# Mutating a minibinder against a Rieske domain-containing protein

The target was a Rieske domain-containing protein.

Target sequence: MGEMVKVAQKKDVAQSKGVAVEAGGRKVALFNVGGKYYAIDDECTHAGGSLSEGELDGHTVTCPWHGAEFDVQTGQVVGAPADVDVKGYKVVVDGEDIKIEV

Starting minibinder: DFKERIKMFDKYGFKSVREAYNMIRDRFPLRLYNLYQKIKAGRLSNFEIIKKFFRIIKSLILDLLYLPYFIIKKKLGLQ

Co-folded model of the target and the binder:
Amino acid sequence: MGEMVKVAQKKDVAQSKGVAVEAGGRKVALFNVGGKYYAIDDECTHAGGSLSEGELDGHTVTCPWHGAEFDVQTGQVVGAPADVDVKGYKVVVDGEDIKIEV
Amino acid sequence: DFKERIKMFDKYGFKSVREAYNMIRDRFPLRLYNLYQKIKAGRLSNFEIIKKFFRIIKSLILDLLYLPYFIIKKKLGLQ
């Protein structure tokens, strides 16, 4: 087991929305998709746009700057112009708390 | 929606209307390209394709609405 860090409460992350949170000194984008929560690095690997501010369509987030796409479940690039994955994080929901393993 | 679009583009910090237009012009074809690649992979139903296409069009409309907003903001001295 890795170290779990509380980063948000469920009420802080609206359905089909993302928020930027901090975990272990890293800026992480946390997303609510259908009541399940996913976490990836917030910084897009193409030019540094904030993925938590991106448009979320199913499990695909689109970086708000140049339209690079990432799978929020894994951090994998799924659309140009990015070509380097972001890190994905394990998320655990404990009551009303959302925790990320770092 | 448009409020979220304004917040995101204002954070980007465009220096001019031309710079904002150039980003909008560049990102729209990339979104179409990314959809085309998913269509080629054969993993989307016709309904999903239509839905994703209209989401891209909605996004373009919101992007383009930012341009007159930026012009007005600049005229009001928010330089």

All the structures and mutation effects that follow were computed predictions, not measurements.

## 1. Arg27Lys

Arg27Lys, in the binder's second helix, greatly improved predicted binding. Arginine had hydrogen-bonded to the backbone of target Pro64 and rested against His66. Lysine kept those contacts and also met target Trp65 and Gly67, so its slimmer tip probably fitted this loop better. Elsewhere, binder Arg5 and Ser59 engaged target Glu55, and binder Met23 reached His66. This mutant became the baseline.

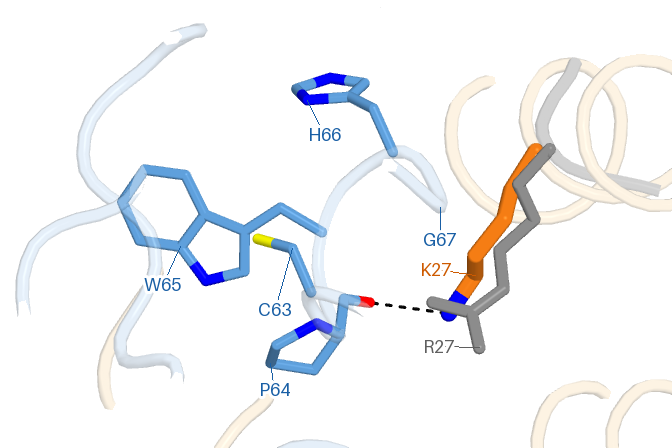
Arg27Lys, with the old side chain in gray, the new one in orange and target residues Cys63 to Gly67 in blue. Only one of the repeated predictions is pictured each time, with dashes for its possible hydrogen bonds; the text counts only contacts that most of the models share.

## 2. Lys27Tyr

At the same position, Lys27Tyr sharply reduced predicted binding. The hydrogen bond from this residue to target Pro64 disappeared, and the binder shifted, setting the ring against target His46, His66 and Pro81. Salt bridges to target Glu53 and Glu55 were lost too. The ring's new packing apparently could not repay the disruption.

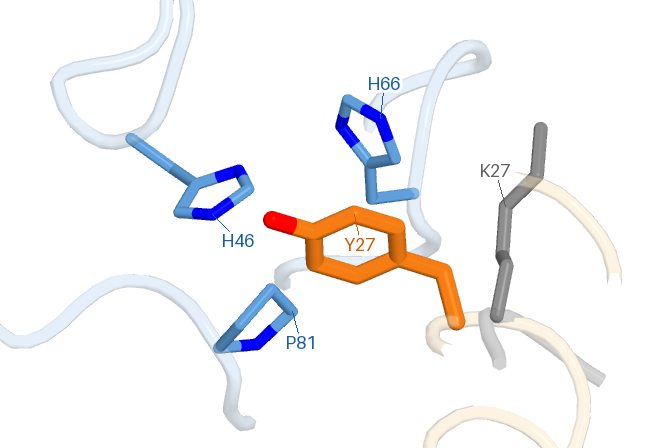
Lys27Tyr near target His46, His66 and Pro81, with the old binder overlaid on the new pose.

## 3. Leu30Val

One turn along the helix, Leu30Val was expected to help. Leucine had leaned on target Pro81, whereas valine lay against Gly67. The shorter side chain may have let the helix settle more comfortably against these loops. The mutation joined Lys27 in the baseline.

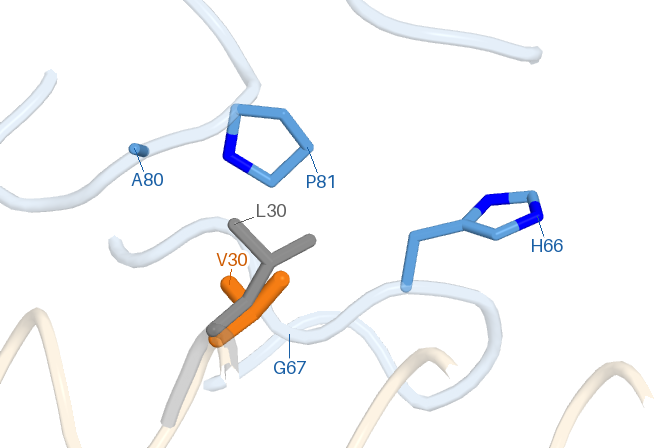
Leu30Val beside target His66, Gly67, Ala80 and Pro81.

## 4. Arg31Ala

Arg31Ala, also in the second helix, was expected to hurt badly. Arginine had formed a salt bridge with target Glu55 and packed against Thr62. Alanine had neither the charge nor the reach for that role, and the mutant could not be placed reliably on the target.

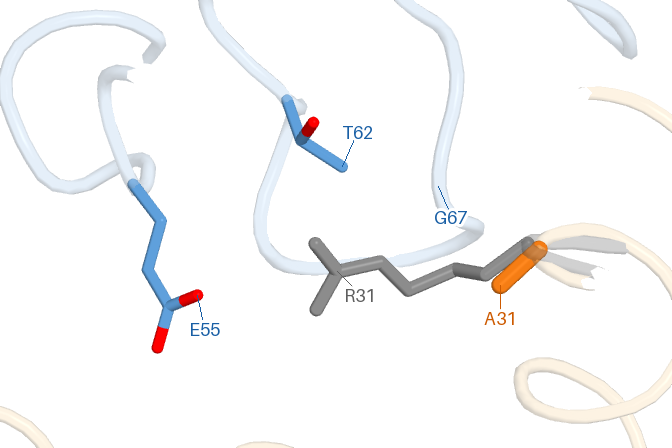
Arg31Ala with target Glu55, Thr62 and Gly67.

## 5. Arg31Glu

With Arg31Glu, predicted binding was greatly reduced, and again no dependable arrangement of the complex emerged. In the baseline geometry, glutamate would have faced target Glu55, presumably turning an attraction into a repulsion.

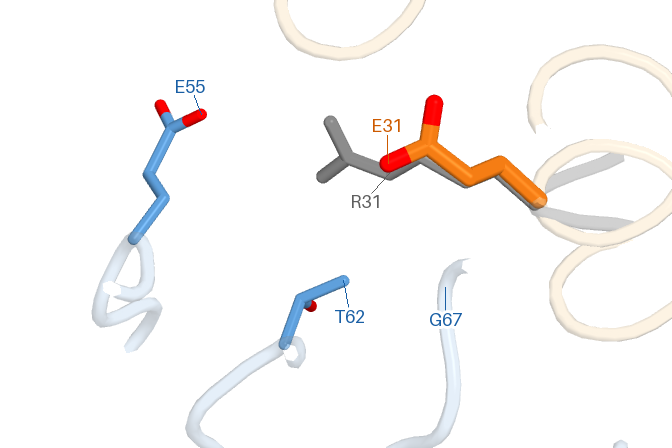
Arg31Glu with target Glu55, Thr62 and Gly67.

## 6. Met8Leu

Over in the first helix, Met8Leu reduced predicted binding. Both side chains sat against target Glu53 and Pro64, so the contacts did not explain the difference. Flexible, unbranched methionine may simply have followed the surface better.

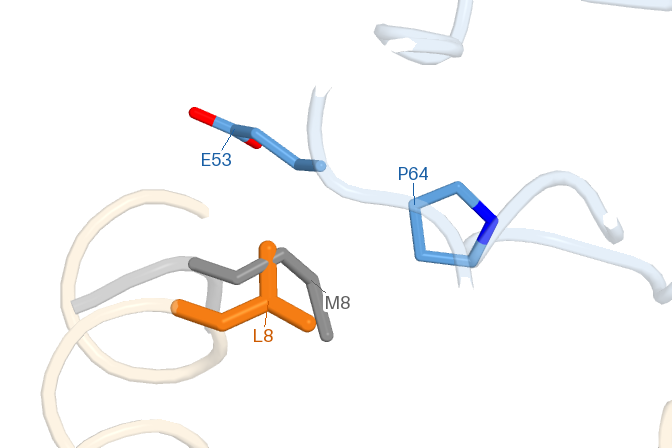
Met8Leu beside target Glu53 and Pro64.

## 7. Asn34Gln

Asn34Gln, in the second helix, brought a large reduction in predicted binding. Asparagine had hydrogen-bonded to the backbone of target Gly67 and Ala80 while touching Glu69 and Gly79. Glutamine kept the hydrogen bonds, so what had changed? It lost Gly79, and binder Tyr33 came away from target Ala80. A single extra methylene seemed enough to spoil a close fit.

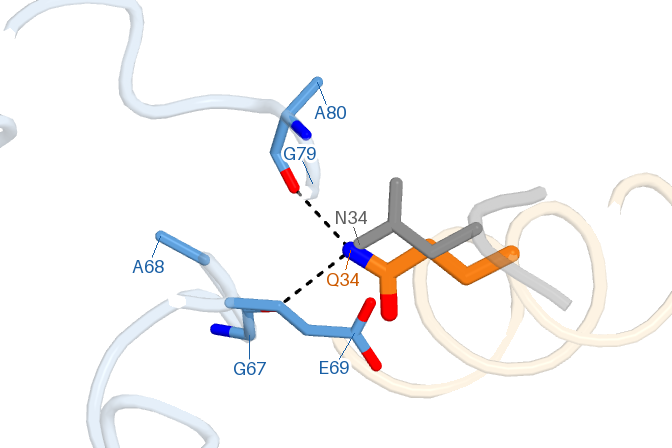
Asn34Gln among target Gly67, Glu69, Gly79 and Ala80.

## 8. Glu4His

Glu4His, in the first helix, was expected to hurt. Glutamate's salt bridge with target Lys17 gave way to histidine packing against target Glu53, which in turn lost its contact with binder Met8. Giving up the charge pair was a likely cost.

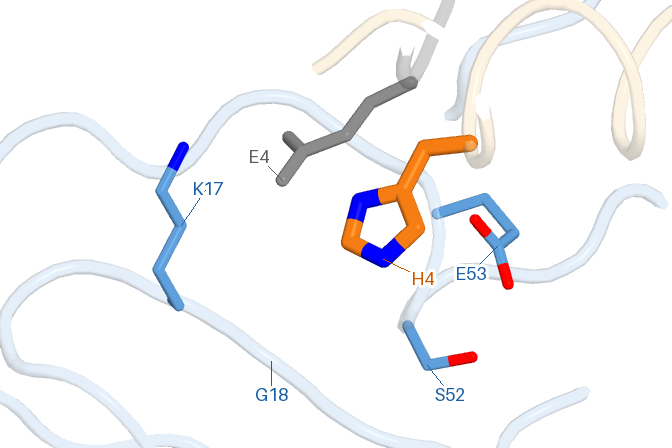
Glu4His near target Lys17, Gly18, Ser52 and Glu53.

## 9. Arg55Phe

In the third helix, Arg55Phe reduced predicted binding. The ring lay against target Glu55 and Asp57 but could not replace arginine's salt bridge to Asp57. This acidic strand appeared to prefer a positive charge to a hydrophobic cover.

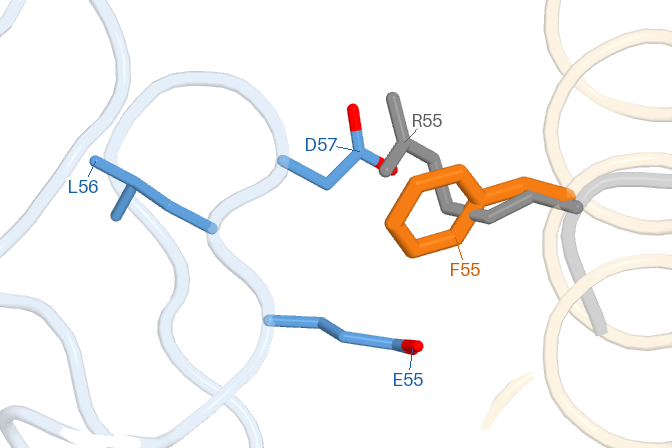
Arg55Phe alongside target Glu55, Leu56 and Asp57.

## 10. Ala20Leu

Predicted binding was reduced by Ala20Leu, in the second helix. Neither residue made lasting contact with the target, so the interface offered no explanation. The added bulk might have disturbed the binder's own packing.

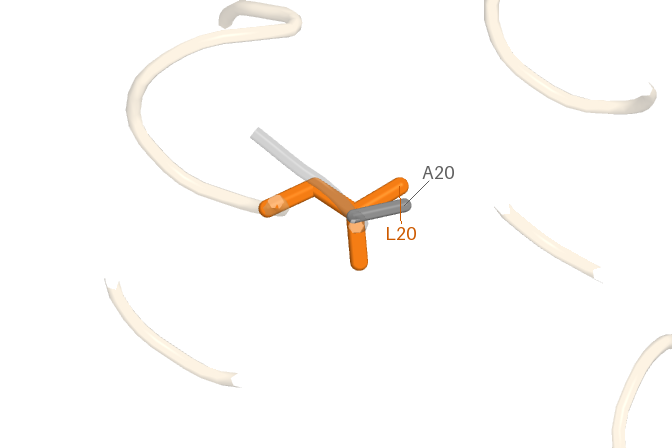
Ala20Leu, with no target residue near enough to be drawn.

## 11. Arg31Gln

Arg31Gln was expected to hurt severely. Glutamine only grazed target Thr62 and made no salt bridge to Glu55, which also lost its hydrogen bond from binder Ser59. Taken with the alanine and glutamate mutants, this suggested that polarity was not enough and that the position needed arginine's reach and positive charge.

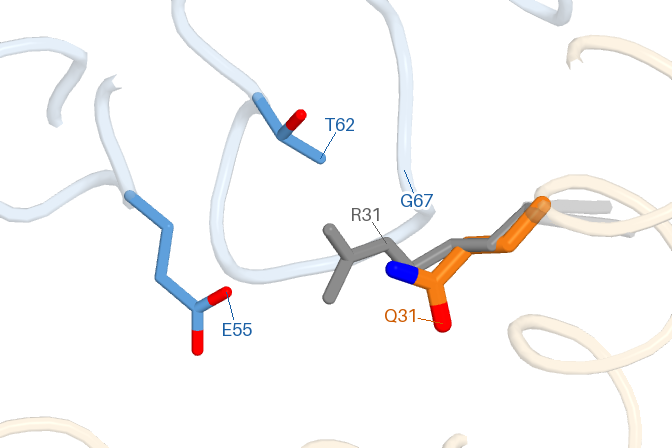
Arg31Gln with target Glu55, Thr62 and Gly67.

## 12. Asn22Ser

Asn22Ser, in the second helix, reduced predicted binding. The position had no consistent partner on the target before or after the mutation, which left the result unexplained.

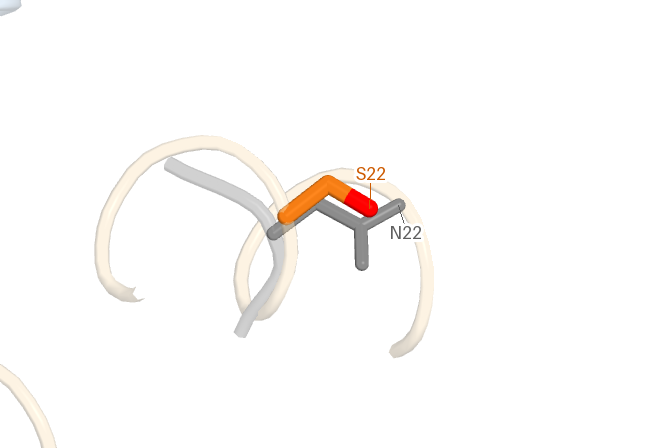
Asn22Ser, with no target residue close enough to show.

## 13. Gln37Arg

Gln37Arg, farther along that helix, left predicted binding essentially unchanged. Glutamine had no regular contact with the target, and arginine merely brushed target Gly79 and Ala80, neither of which offered a charge to pair with. The baseline kept Gln37.

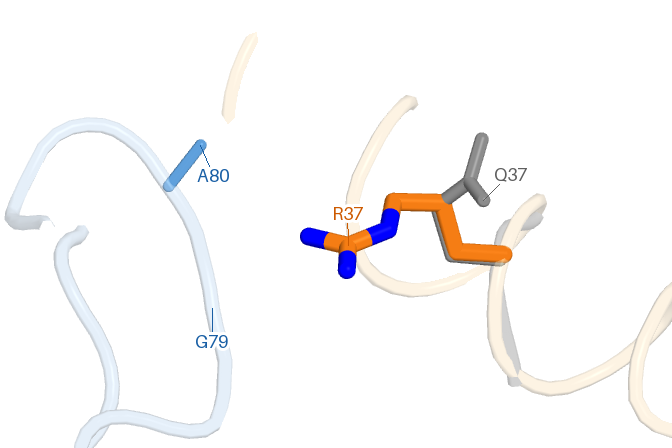
Gln37Arg near target Gly79 and Ala80.

## 14. Ser59Asn

Ser59Asn, in the third helix, was expected to hurt. Both residues hydrogen-bonded to target Glu55, but that glutamate changed partners, gaining a salt bridge with binder Arg55 and losing the one with binder Arg5. Binder Lys11 also gained packing against target Glu53. The smaller serine perhaps allowed a better arrangement around Glu55, although these mixed changes gave no clear answer.

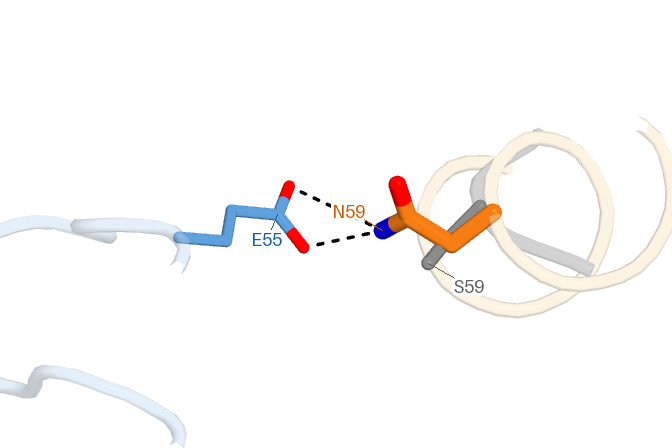
Ser59Asn beside target Glu55.

## 15. Met23Gln

Back in the second helix, Met23Gln reduced predicted binding. Methionine had nestled against target Trp65 and His66, and glutamine traded that for a hydrogen bond to the Trp65 backbone. Binder Tyr12 also gained hydrogen bonds to the backbone of target Pro64 and Trp65. Beside these aromatic residues, nonpolar packing seemed worth more than the added polar contacts.

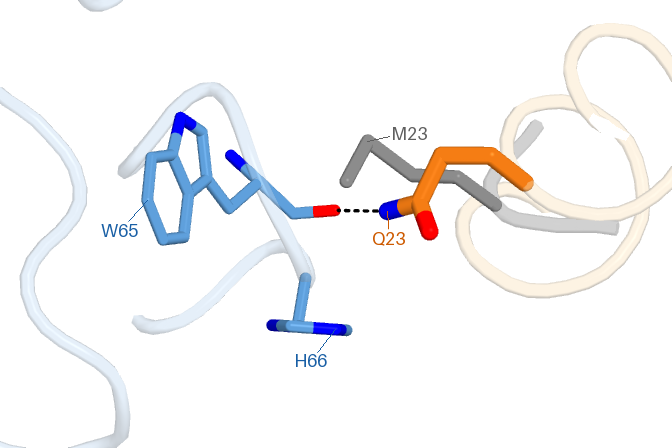
Met23Gln next to target Trp65 and His66.

## 16. Lys51Arg

Lys51Arg, in the third helix, improved predicted binding. Lysine had found no stable partner, whereas arginine formed a salt bridge with target Asp57, probably thanks to its longer reach and broader charged group. Binder Arg55 also gained a hydrogen bond to the backbone of target Leu56. The mutation was carried into the baseline alongside Lys27 and Val30.

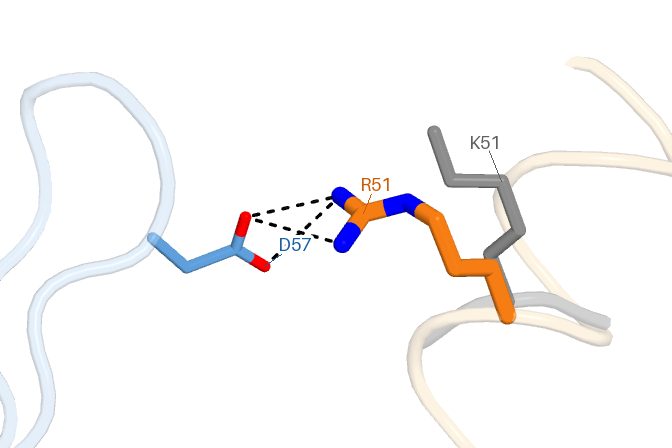
Lys51Arg beside target Asp57.

## 17. Lys27Ile

Lys27Ile was expected to hurt a great deal. In the baseline, lysine hydrogen-bonded to the backbone of target Pro64 and lay along Pro64, His66 and Gly67. With isoleucine, the binder's placement became uncertain, plausibly because a short, branched hydrocarbon could neither reach into the loop nor donate that bond.

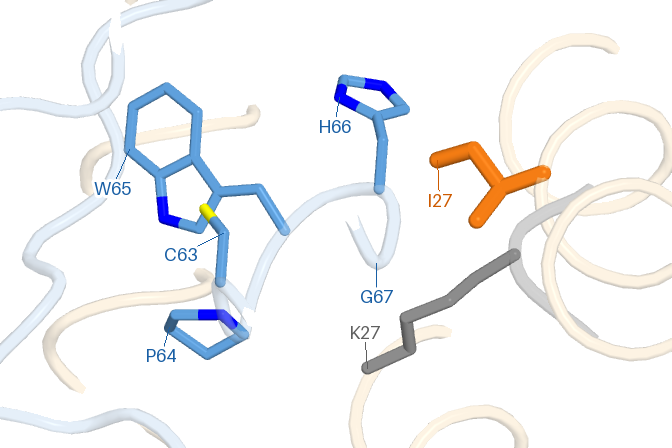
Lys27Ile with target residues Cys63 to Gly67.

## 18. Lys27Phe

Predicted binding was strongly reduced by Lys27Phe. Like tyrosine, phenylalanine gave up the hydrogen bond to target Pro64 and settled against His46, His66 and Pro81 as the binder moved. The first helix gained contacts with target Pro64 and Trp65 but lost its salt bridges to Glu53 and Glu55. The resemblance between the two mutants pointed to the bulky ring as the cause of the shift.

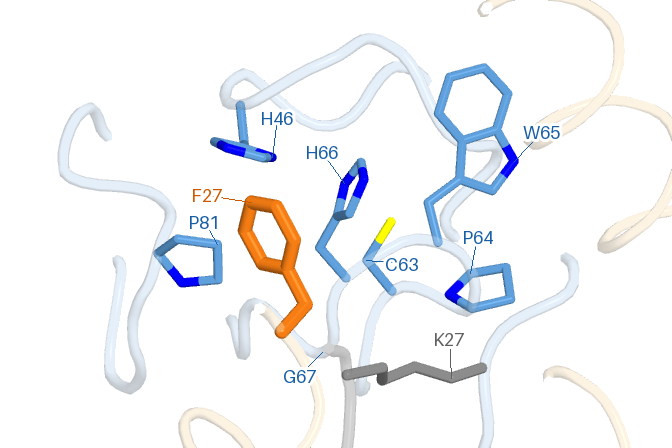
Lys27Phe near target His46, Pro64, His66 and Pro81, with the old binder overlaid on the new pose.

## 19. Asn34Met

Asn34Met greatly reduced predicted binding and left no trustworthy model of the complex. Methionine lacked the amide that had bonded to the backbone of target Gly67 and Ala80. Together with the glutamine mutant, this implied that the site needed a side chain both short and polar.

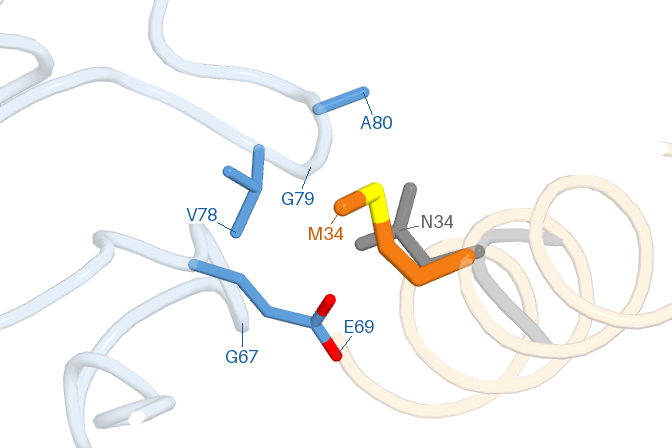
Asn34Met overlaid on the earlier design's pose, near target Gly67, Glu69, Gly79 and Ala80.

## The resulting design

The best design carried Arg27Lys/Leu30Val/Lys51Arg. Its predicted binding was greatly improved over the start, and its interface was modelled with confidence.

Final sequence: DFKERIKMFDKYGFKSVREAYNMIRDKFPVRLYNLYQKIKAGRLSNFEIIRKFFRIIKSLILDLLYLPYFIIKKKLGLQ

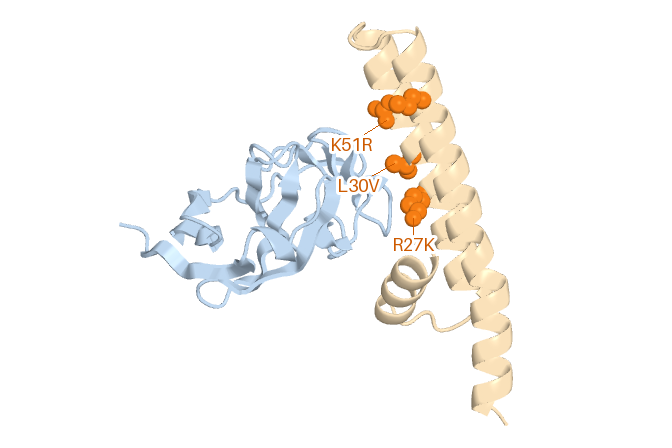
The whole final complex, with the target in pale blue, the binder in pale orange and the side chains that differ from the start as orange spheres.

## What the predictions favored

So what did this target want from a binder? The most sensitive positions tested were 27, 31 and 34, along one face of the binder's second helix. The predictions favored a slender hydrogen-bond donor, lysine, at 27 for the target's Pro64 to Gly67 loop. They favored arginine at 31 for target Glu55, and the short amide of asparagine at 34 for the backbone of target Gly67 and Ala80.

Around that core, they favored positive charge facing the target's acidic residues, notably binder Arg51 and Arg55 at target Asp57. Binder Arg5, Lys11, Lys38 and Lys52 also formed salt bridges, though they were never varied. Methionine was preferred for packing at binder positions 8 and 23, as were the compact Val30 and Ser59 and the acidic Glu4.

The changes to avoid most were aromatic rings or isoleucine at 27, loss of the positive charge at 31, and longer side chains at 34. Leucine at 20 and serine at 22 were also disfavored, despite making no lasting contact with the target. Above all, the predictions favored side chains whose length and shape, as well as their chemistry, matched the target's loops and acidic strand.